# Substitutions in a nanobody against a bacterial DUF2795 domain-containing protein

Target, a DUF2795 domain-containing protein: MAELDDKDRKKLDTGQFALPEERKYPIPDESHARNALARVAQHGDEEQQREVREHVHERYPDVGS

Starting nanobody, numbered sequentially: QVQLVESGGGVVQPGRSLRLSCAASGSISSIRVMGWYRQAPGKQRELVASISVKYGRTNYADSVKGRFTISRDNSKNTMYLQMNSLKPEDTAVYYCYADVVYRRGGRLVSTAEYWGQGTQVTVSS

A model of the two together, with the target as the first chain:
Amino acid sequence: MAELDDKDRKKLDTGQFALPEERKYPIPDESHARNALARVAQHGDEEQQREVREHVHERYPDVGS
Amino acid sequence: QVQLVESGGGVVQPGRSLRLSCAASGSISSIRVMGWYRQAPGKQRELVASISVKYGRTNYADSVKGRFTISRDNSKNTMYLQMNSLKPEDTAVYYCYADVVYRRGGRLVSTAEYWGQGTQVTVSS
């Protein structure tokens, strides 16, 4: 599972982030979405976790069971 | 199908303030994030500030924290950037942007970014 570097993150539109206002937690595909859920559970506050879960679910309904 | 129109740019002396406005029209209920980028001559466009429409969460570039404040007036679909304590290095064209999501049945179908035309801010001694 490849993690995006800074150059690849700059290519992503704002809407491809689970925290789009912060451009954090890129979710361009399901693999990245699963990684985002794991990382926000480990590093994010409660509000960030709620926002990331919502944005992952609306884009990838089967991710985050 | 979102149109963004900026206003409020101008020429000011260091230490003074400006307030930028960005009026949104069209499919405004689809806007998820609004914000401001800026680009100085010879430099890359950089994020200045953004605000989540649903969550109200704001984000600022380190170079403007404590000096700039982003806000929205929901009744007028207008976003503002209050820029205090302006410095020569704040000189740039400031662009309003919006992240738009299109949904069907609660599921995301697509996203898009929309940009305003830009407004010049010049801070000169």

All structures and binding effects described here were computed, not measured.

## Round 1: S50G, I51M, Y97W

When S50G, I51M and Y97W were modeled, the complex was destabilized. In the parent, CDR2 Ser50 hydrogen-bonded to the backbone of target Glu21, Ile51 grazed that residue, and CDR3 Tyr97 rested against target Thr14. The variant had no reliable pose, leaving the cause unresolved.

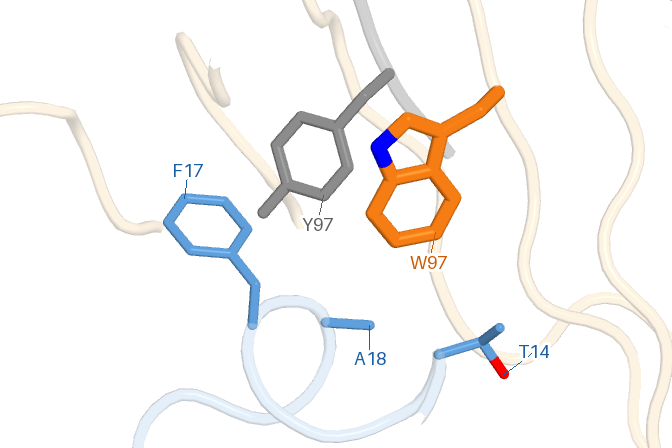
Y97W near target Thr14, Phe17 and Ala18, with the old side chain gray, the new orange and target residues blue. These views use one predicted model apiece and draw its polar contacts as dashes; the discussion ignores those that don't recur across predictions.

## Round 2: R32K

R32K caused a large loss of predicted affinity. CDR1 Arg32 had touched target Pro20, hydrogen-bonded to the Gly15 backbone and formed a salt bridge with Glu58. Lysine kept the charge but could not be placed confidently, suggesting that arginine's reach and branched hydrogen-bonding group mattered.

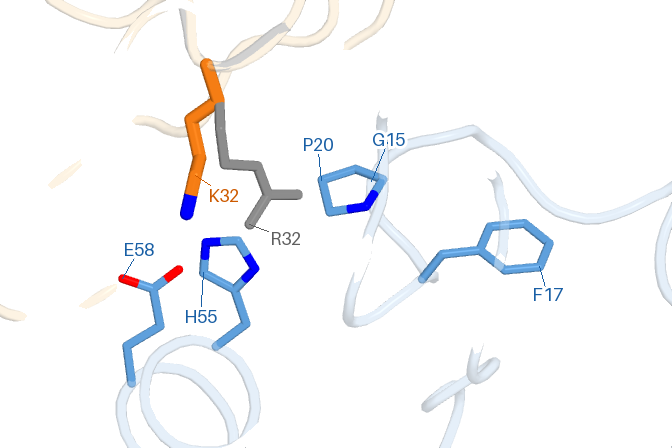
R32K overlaid on the parent pose, near target Gly15, Pro20 and Glu58.

## Round 3: D99E, R103Y, L108V

Predicted affinity with D99E, R103Y and L108V declined steeply from the parent. In CDR3, Asp99 had contacted target Thr14 and Gly15, while Arg103 and Leu108 engaged target Glu58. No dependable pose emerged; tyrosine's inability to keep the salt bridge may have contributed.

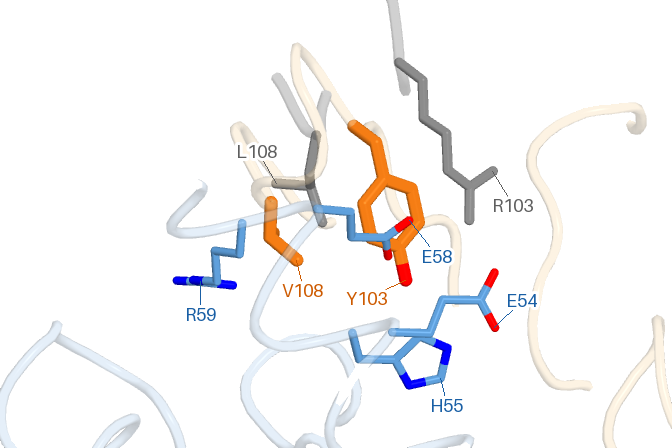
L108V and R103Y overlaid on the parent pose, near target Glu54, Glu58 and Arg59.

## Round 4: D99Y, L108Q, T111D

The D99Y, L108Q, T111D variant was a stronger predicted binder and became the parent. Tyr99 traded aspartate's hydrogen bond for packing against target Thr14 and Gly15, plausibly suiting a loop left exposed by glycine. Gln108 kept the backbone hydrogen bond to target Glu58, and Asp111, like threonine, only brushed Gly15. Binder Arg32 exchanged its Gly15 bond for one to target His55. No substitution could be credited individually.

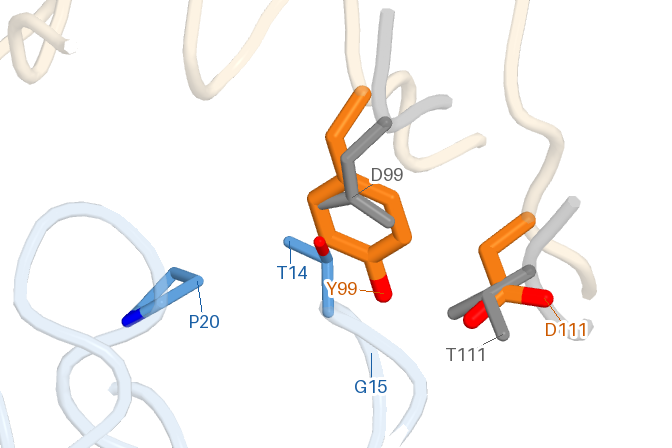
D99Y and T111D near target Thr14, Gly15 and Pro20.

## Round 5: K54R, R104T, Q108L

Modeling K54R, R104T and Q108L greatly destabilized the complex. CDR2 Lys54 had formed a salt bridge with target Glu54, Gln108 had bonded to Glu58, and CDR3 Arg104 had no lasting partner. With the variant's placement uncertain, the contacts offered no explanation.

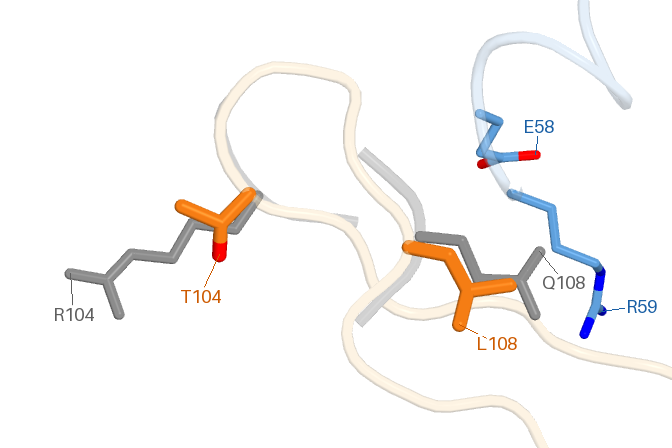
Q108L and R104T with target Glu58 and Arg59.

## Round 6: S52L, Y97K, E113R

As a result of S52L, Y97K and E113R, much predicted affinity was lost. CDR2 Ser52 had sat against target Glu21, Tyr97 had hydrogen-bonded to Thr14, and CDR3 Glu113 had skimmed Asp13 and Thr14. No credible pose was found. Leucine may have crowded Glu21, though the two new positive charges could also have been responsible.

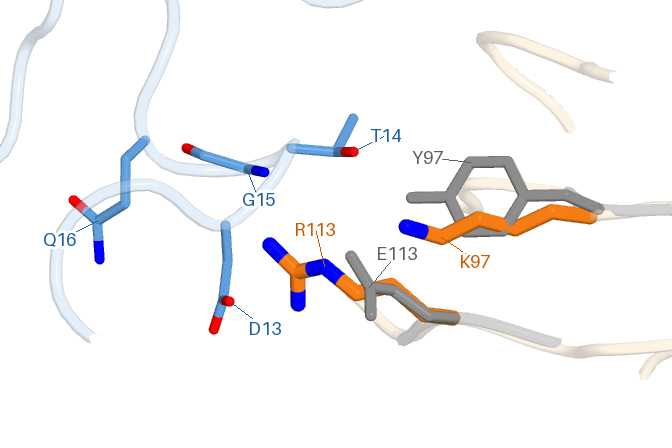
E113R and Y97K overlaid on the parent pose, near target Asp13 and Thr14.

## Round 7: S50G

Predicted affinity with S50G alone fell below the parent's. Glycine lost serine's hydrogen bond to the target Glu21 backbone and most of its packing. A new contact between framework Leu47 and target Arg23 apparently did not compensate.

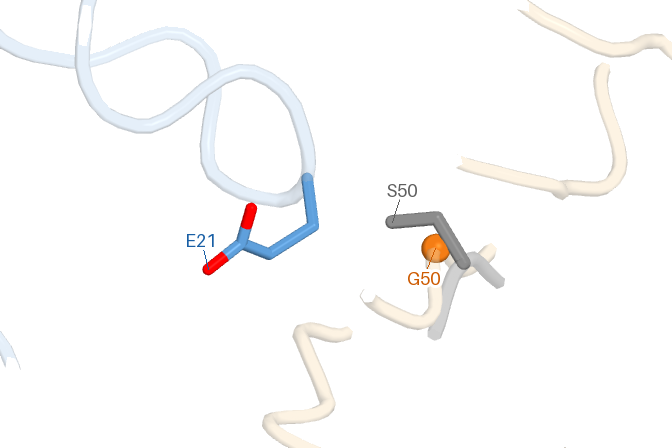
S50G beside target Glu21.

## Round 8: R32K, S52G, Y55H

The R32K, S52G, Y55H variant was a far weaker predicted binder, with no trustworthy pose. Arg32 had engaged target Pro20, His55 and Glu58, and Ser52 had touched Glu21. CDR2 Tyr55 had lain against target Glu47 and Glu51 and hydrogen-bonded to Glu54. Given round 2, R32K might have sufficed to cause the loss.

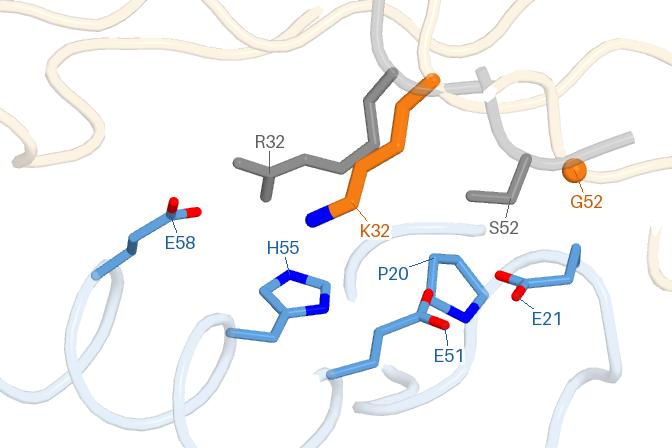
R32K and S52G near target Pro20, Glu21, His55 and Glu58.

## Round 9: V33I, I51L, Y97H

When V33I, I51L and Y97H were modeled, the complex became less stable. CDR1 Ile33 retained valine's packing on target Pro20 and Glu21, and Leu51 remained peripheral. His97 lost tyrosine's hydrogen bond to Thr14, although binder Glu113 gained one. Arg32 lost its Pro20 contact and its bond to target His55, perhaps nudged by the bulkier neighboring isoleucine.

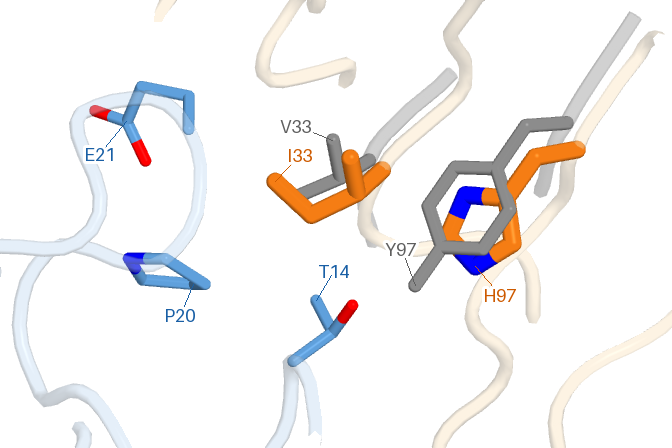
V33I and Y97H near target Thr14, Pro20 and Glu21.

## Round 10: V53I, Q108L

V53I and Q108L reduced predicted affinity. Neither valine nor isoleucine at CDR2 position 53 held a target contact. Leu108 preserved the backbone bond to target Glu58 but not the packing, which may have outweighed a new salt bridge between binder Asp111 and target Arg59.

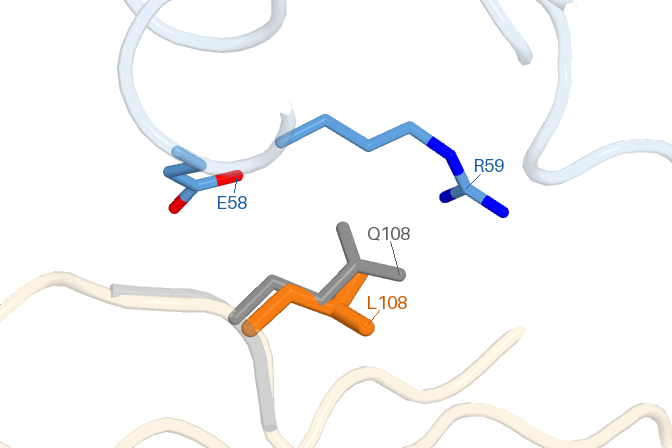
Q108L beside target Glu58 and Arg59.

## Round 11: S50P, K54D, Y99K

Predicted affinity with S50P, K54D and Y99K dropped sharply, and the pose was unresolved. Proline lacked the hydroxyl suited to bonding with target Glu21, aspartate put a like charge where lysine had paired with target Glu54, and lysine replaced the ring covering Thr14 and Gly15. Any of these could have hurt.

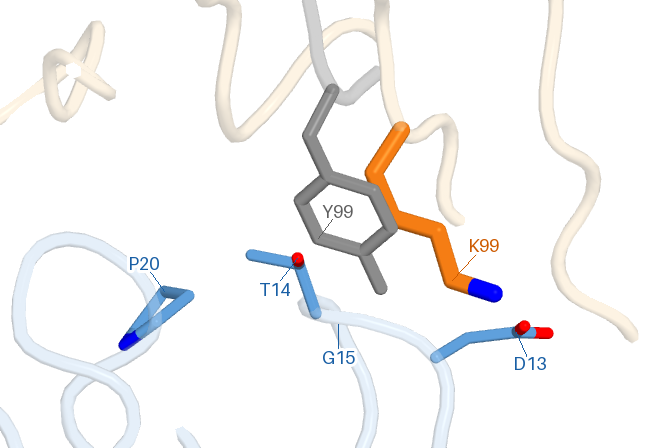
Y99K near target Asp13, Thr14, Gly15 and Pro20.

## Round 12: Y55R, Y97L, R107N

The Y55R, Y97L, R107N variant was predicted to bind much more weakly than the parent. Tyr55 had faced the target's helical glutamates, Tyr97 had bonded to Thr14, and CDR3 Arg107 had leaned on Pro61. Although arginine at 55 looked complementary in charge, no convincing pose resulted.

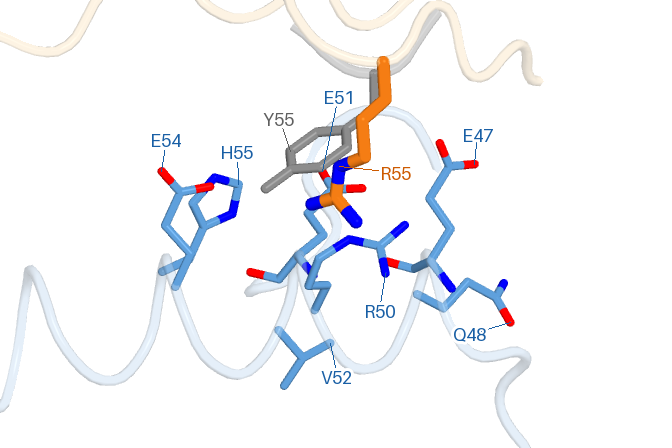
Y55R overlaid on the parent pose, near target Glu47, Glu51 and Glu54.

## Round 13: Y55K, R57H, R107D

Modeling Y55K, R57H and R107D severely destabilized the complex and left no reliable pose. CDR2 Arg57 had formed salt bridges with target Glu22 and Glu47, which a shorter, mostly neutral histidine was unlikely to maintain. The side chains contacting target Glu51 and Pro61 changed too, so the cause remained open.

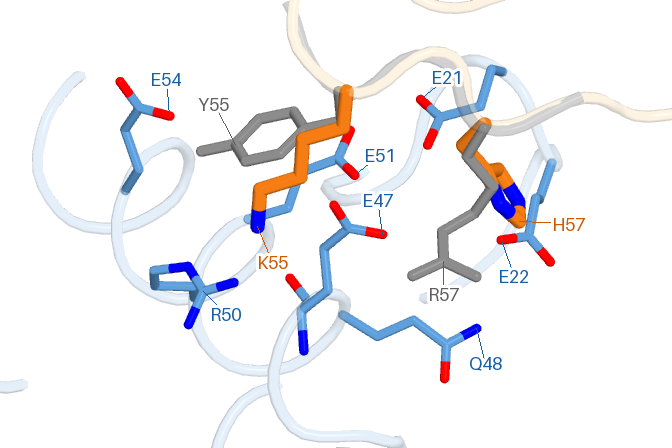
R57H and Y55K overlaid on the parent pose, near target Glu22, Glu47 and Glu51.

## Round 14: V53I, Y97T, Q108L

As a result of V53I, Y97T and Q108L, predicted affinity was gained, and all three were carried forward. Ile53 stayed out of contact, and Thr97 gave up tyrosine's hold on target Thr14. Leu108 now packed against target Glu58 and Arg59, while binder Tyr99 and Asp111 gained a hydrogen bond and a salt bridge, respectively, to Arg59. Only Y97T distinguished this variant from round 10, so it made the difference in this background, perhaps by giving CDR3 room to settle.

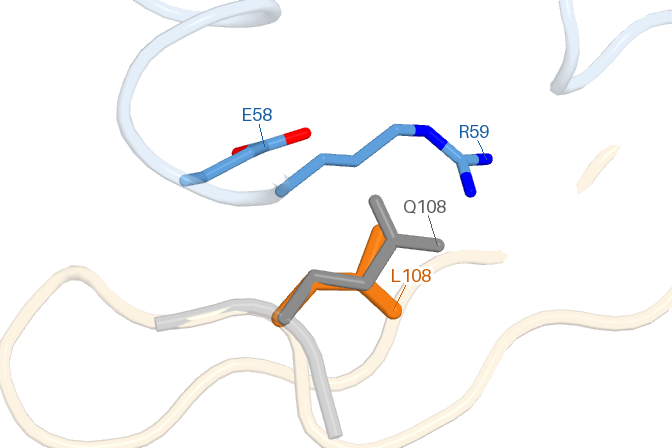
Q108L with target Glu58 and Arg59.

## Round 15: N59H, R107Y, L108H

Predicted affinity with N59H, R107Y and L108H fell far below the parent's, and the pose shifted. CDR2 His59 still touched target Glu22 but lost asparagine's bond to the Glu21 backbone. Tyr107 left target Pro61, and His108 touched Glu58 without the backbone bond or the Arg59 contact. Losing these anchors probably contributed.

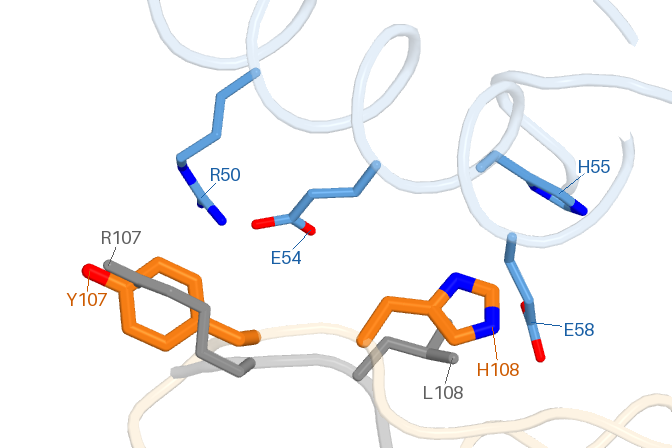
L108H and R107Y near target Glu54, His55 and Glu58, with the parent overlaid on the new pose.

## Round 16: Y55D

The Y55D variant was a stronger predicted binder and became the parent. Aspartate kept none of tyrosine's contacts with target Glu47, Glu51 and Glu54, and the nanobody repositioned. Binder Arg32 left target His55 and Glu58 for salt bridges with Glu21 and Glu51, and Val33 reached Thr14. The gain seemingly came from this new arrangement, possibly encouraged by repulsion between aspartate and the acidic helix.

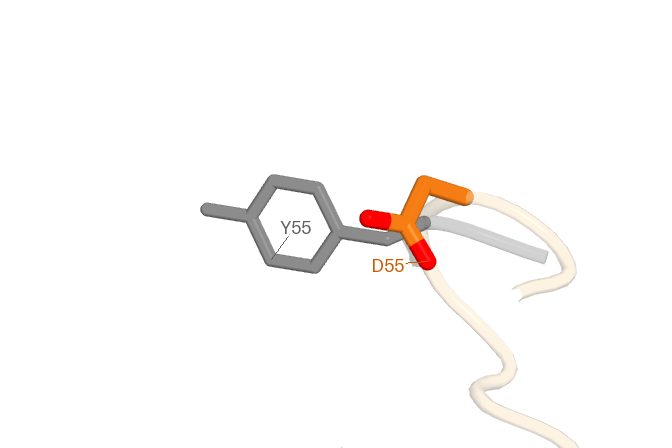
Y55D, with the parent overlaid on the new pose and no target residue close enough to draw.

## Round 17: S52A, E113D

When S52A and E113D were modeled, the complex was stabilized, and both were kept. Ala52 packed against target Glu21 as serine had. Asp113 retained the hydrogen bond to the Gly15 backbone, lost glutamate's contacts with Thr14 and remained near the like-charged Asp13. These contacts did not explain the improvement.

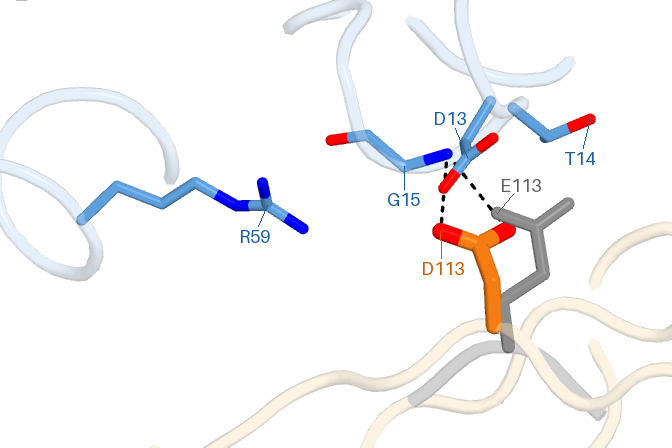
E113D near target Asp13, Thr14, Gly15 and Arg59.

## Final design and target preferences

The best design came from round 17, carrying S52A, V53I, Y55D, Y97T, D99Y, T111D and E113D. Its predicted binding was far better than the start's, with a confidently modeled interface.

Final sequence: QVQLVESGGGVVQPGRSLRLSCAASGSISSIRVMGWYRQAPGKQRELVASIAIKDGRTNYADSVKGRFTISRDNSKNTMYLQMNSLKPEDTAVYYCTAYVVYRRGGRLVSDADYWGQGTQVTVSS

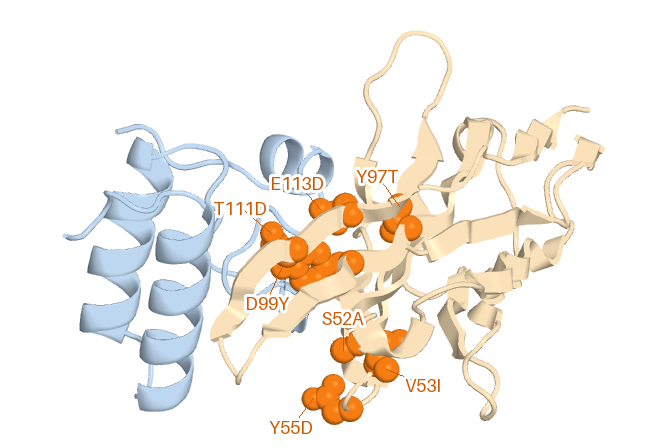
The final complex, with the target pale blue, the binder pale orange and side chains differing from the start as orange spheres.

The predictions favored close coverage of the target's loop around Thr14 and Gly15 and its Pro20 to Arg23 stretch. The binder supplied an aromatic Tyr99, compact Val33 and Ala52, Arg32 to pair with target Glu21, and Asn59 and Asp113 to bond to the backbone. Arg57 rested on target Glu22, while framework Tyr37, Gln44, Glu46 and Leu47 extended the interface over target Lys10 to Leu12.

On the target's later helix, the models favored matched charges with packing between them: binder Arg103 opposite Glu54, Asp111 opposite Arg59, and a hydrophobic Leu108 across Glu54, His55 and Glu58. Threonine at binder position 97 and aspartate at 55 were preferred to tyrosine despite making no steady contact.

The predictions argued against lysine at binder position 32 and glycine at 50, both tested alone before the pose changed. Less certainly, because they came only in combinations, they disfavored positive charge at 55, 97 or 99 and histidine at 57, 59 or 108.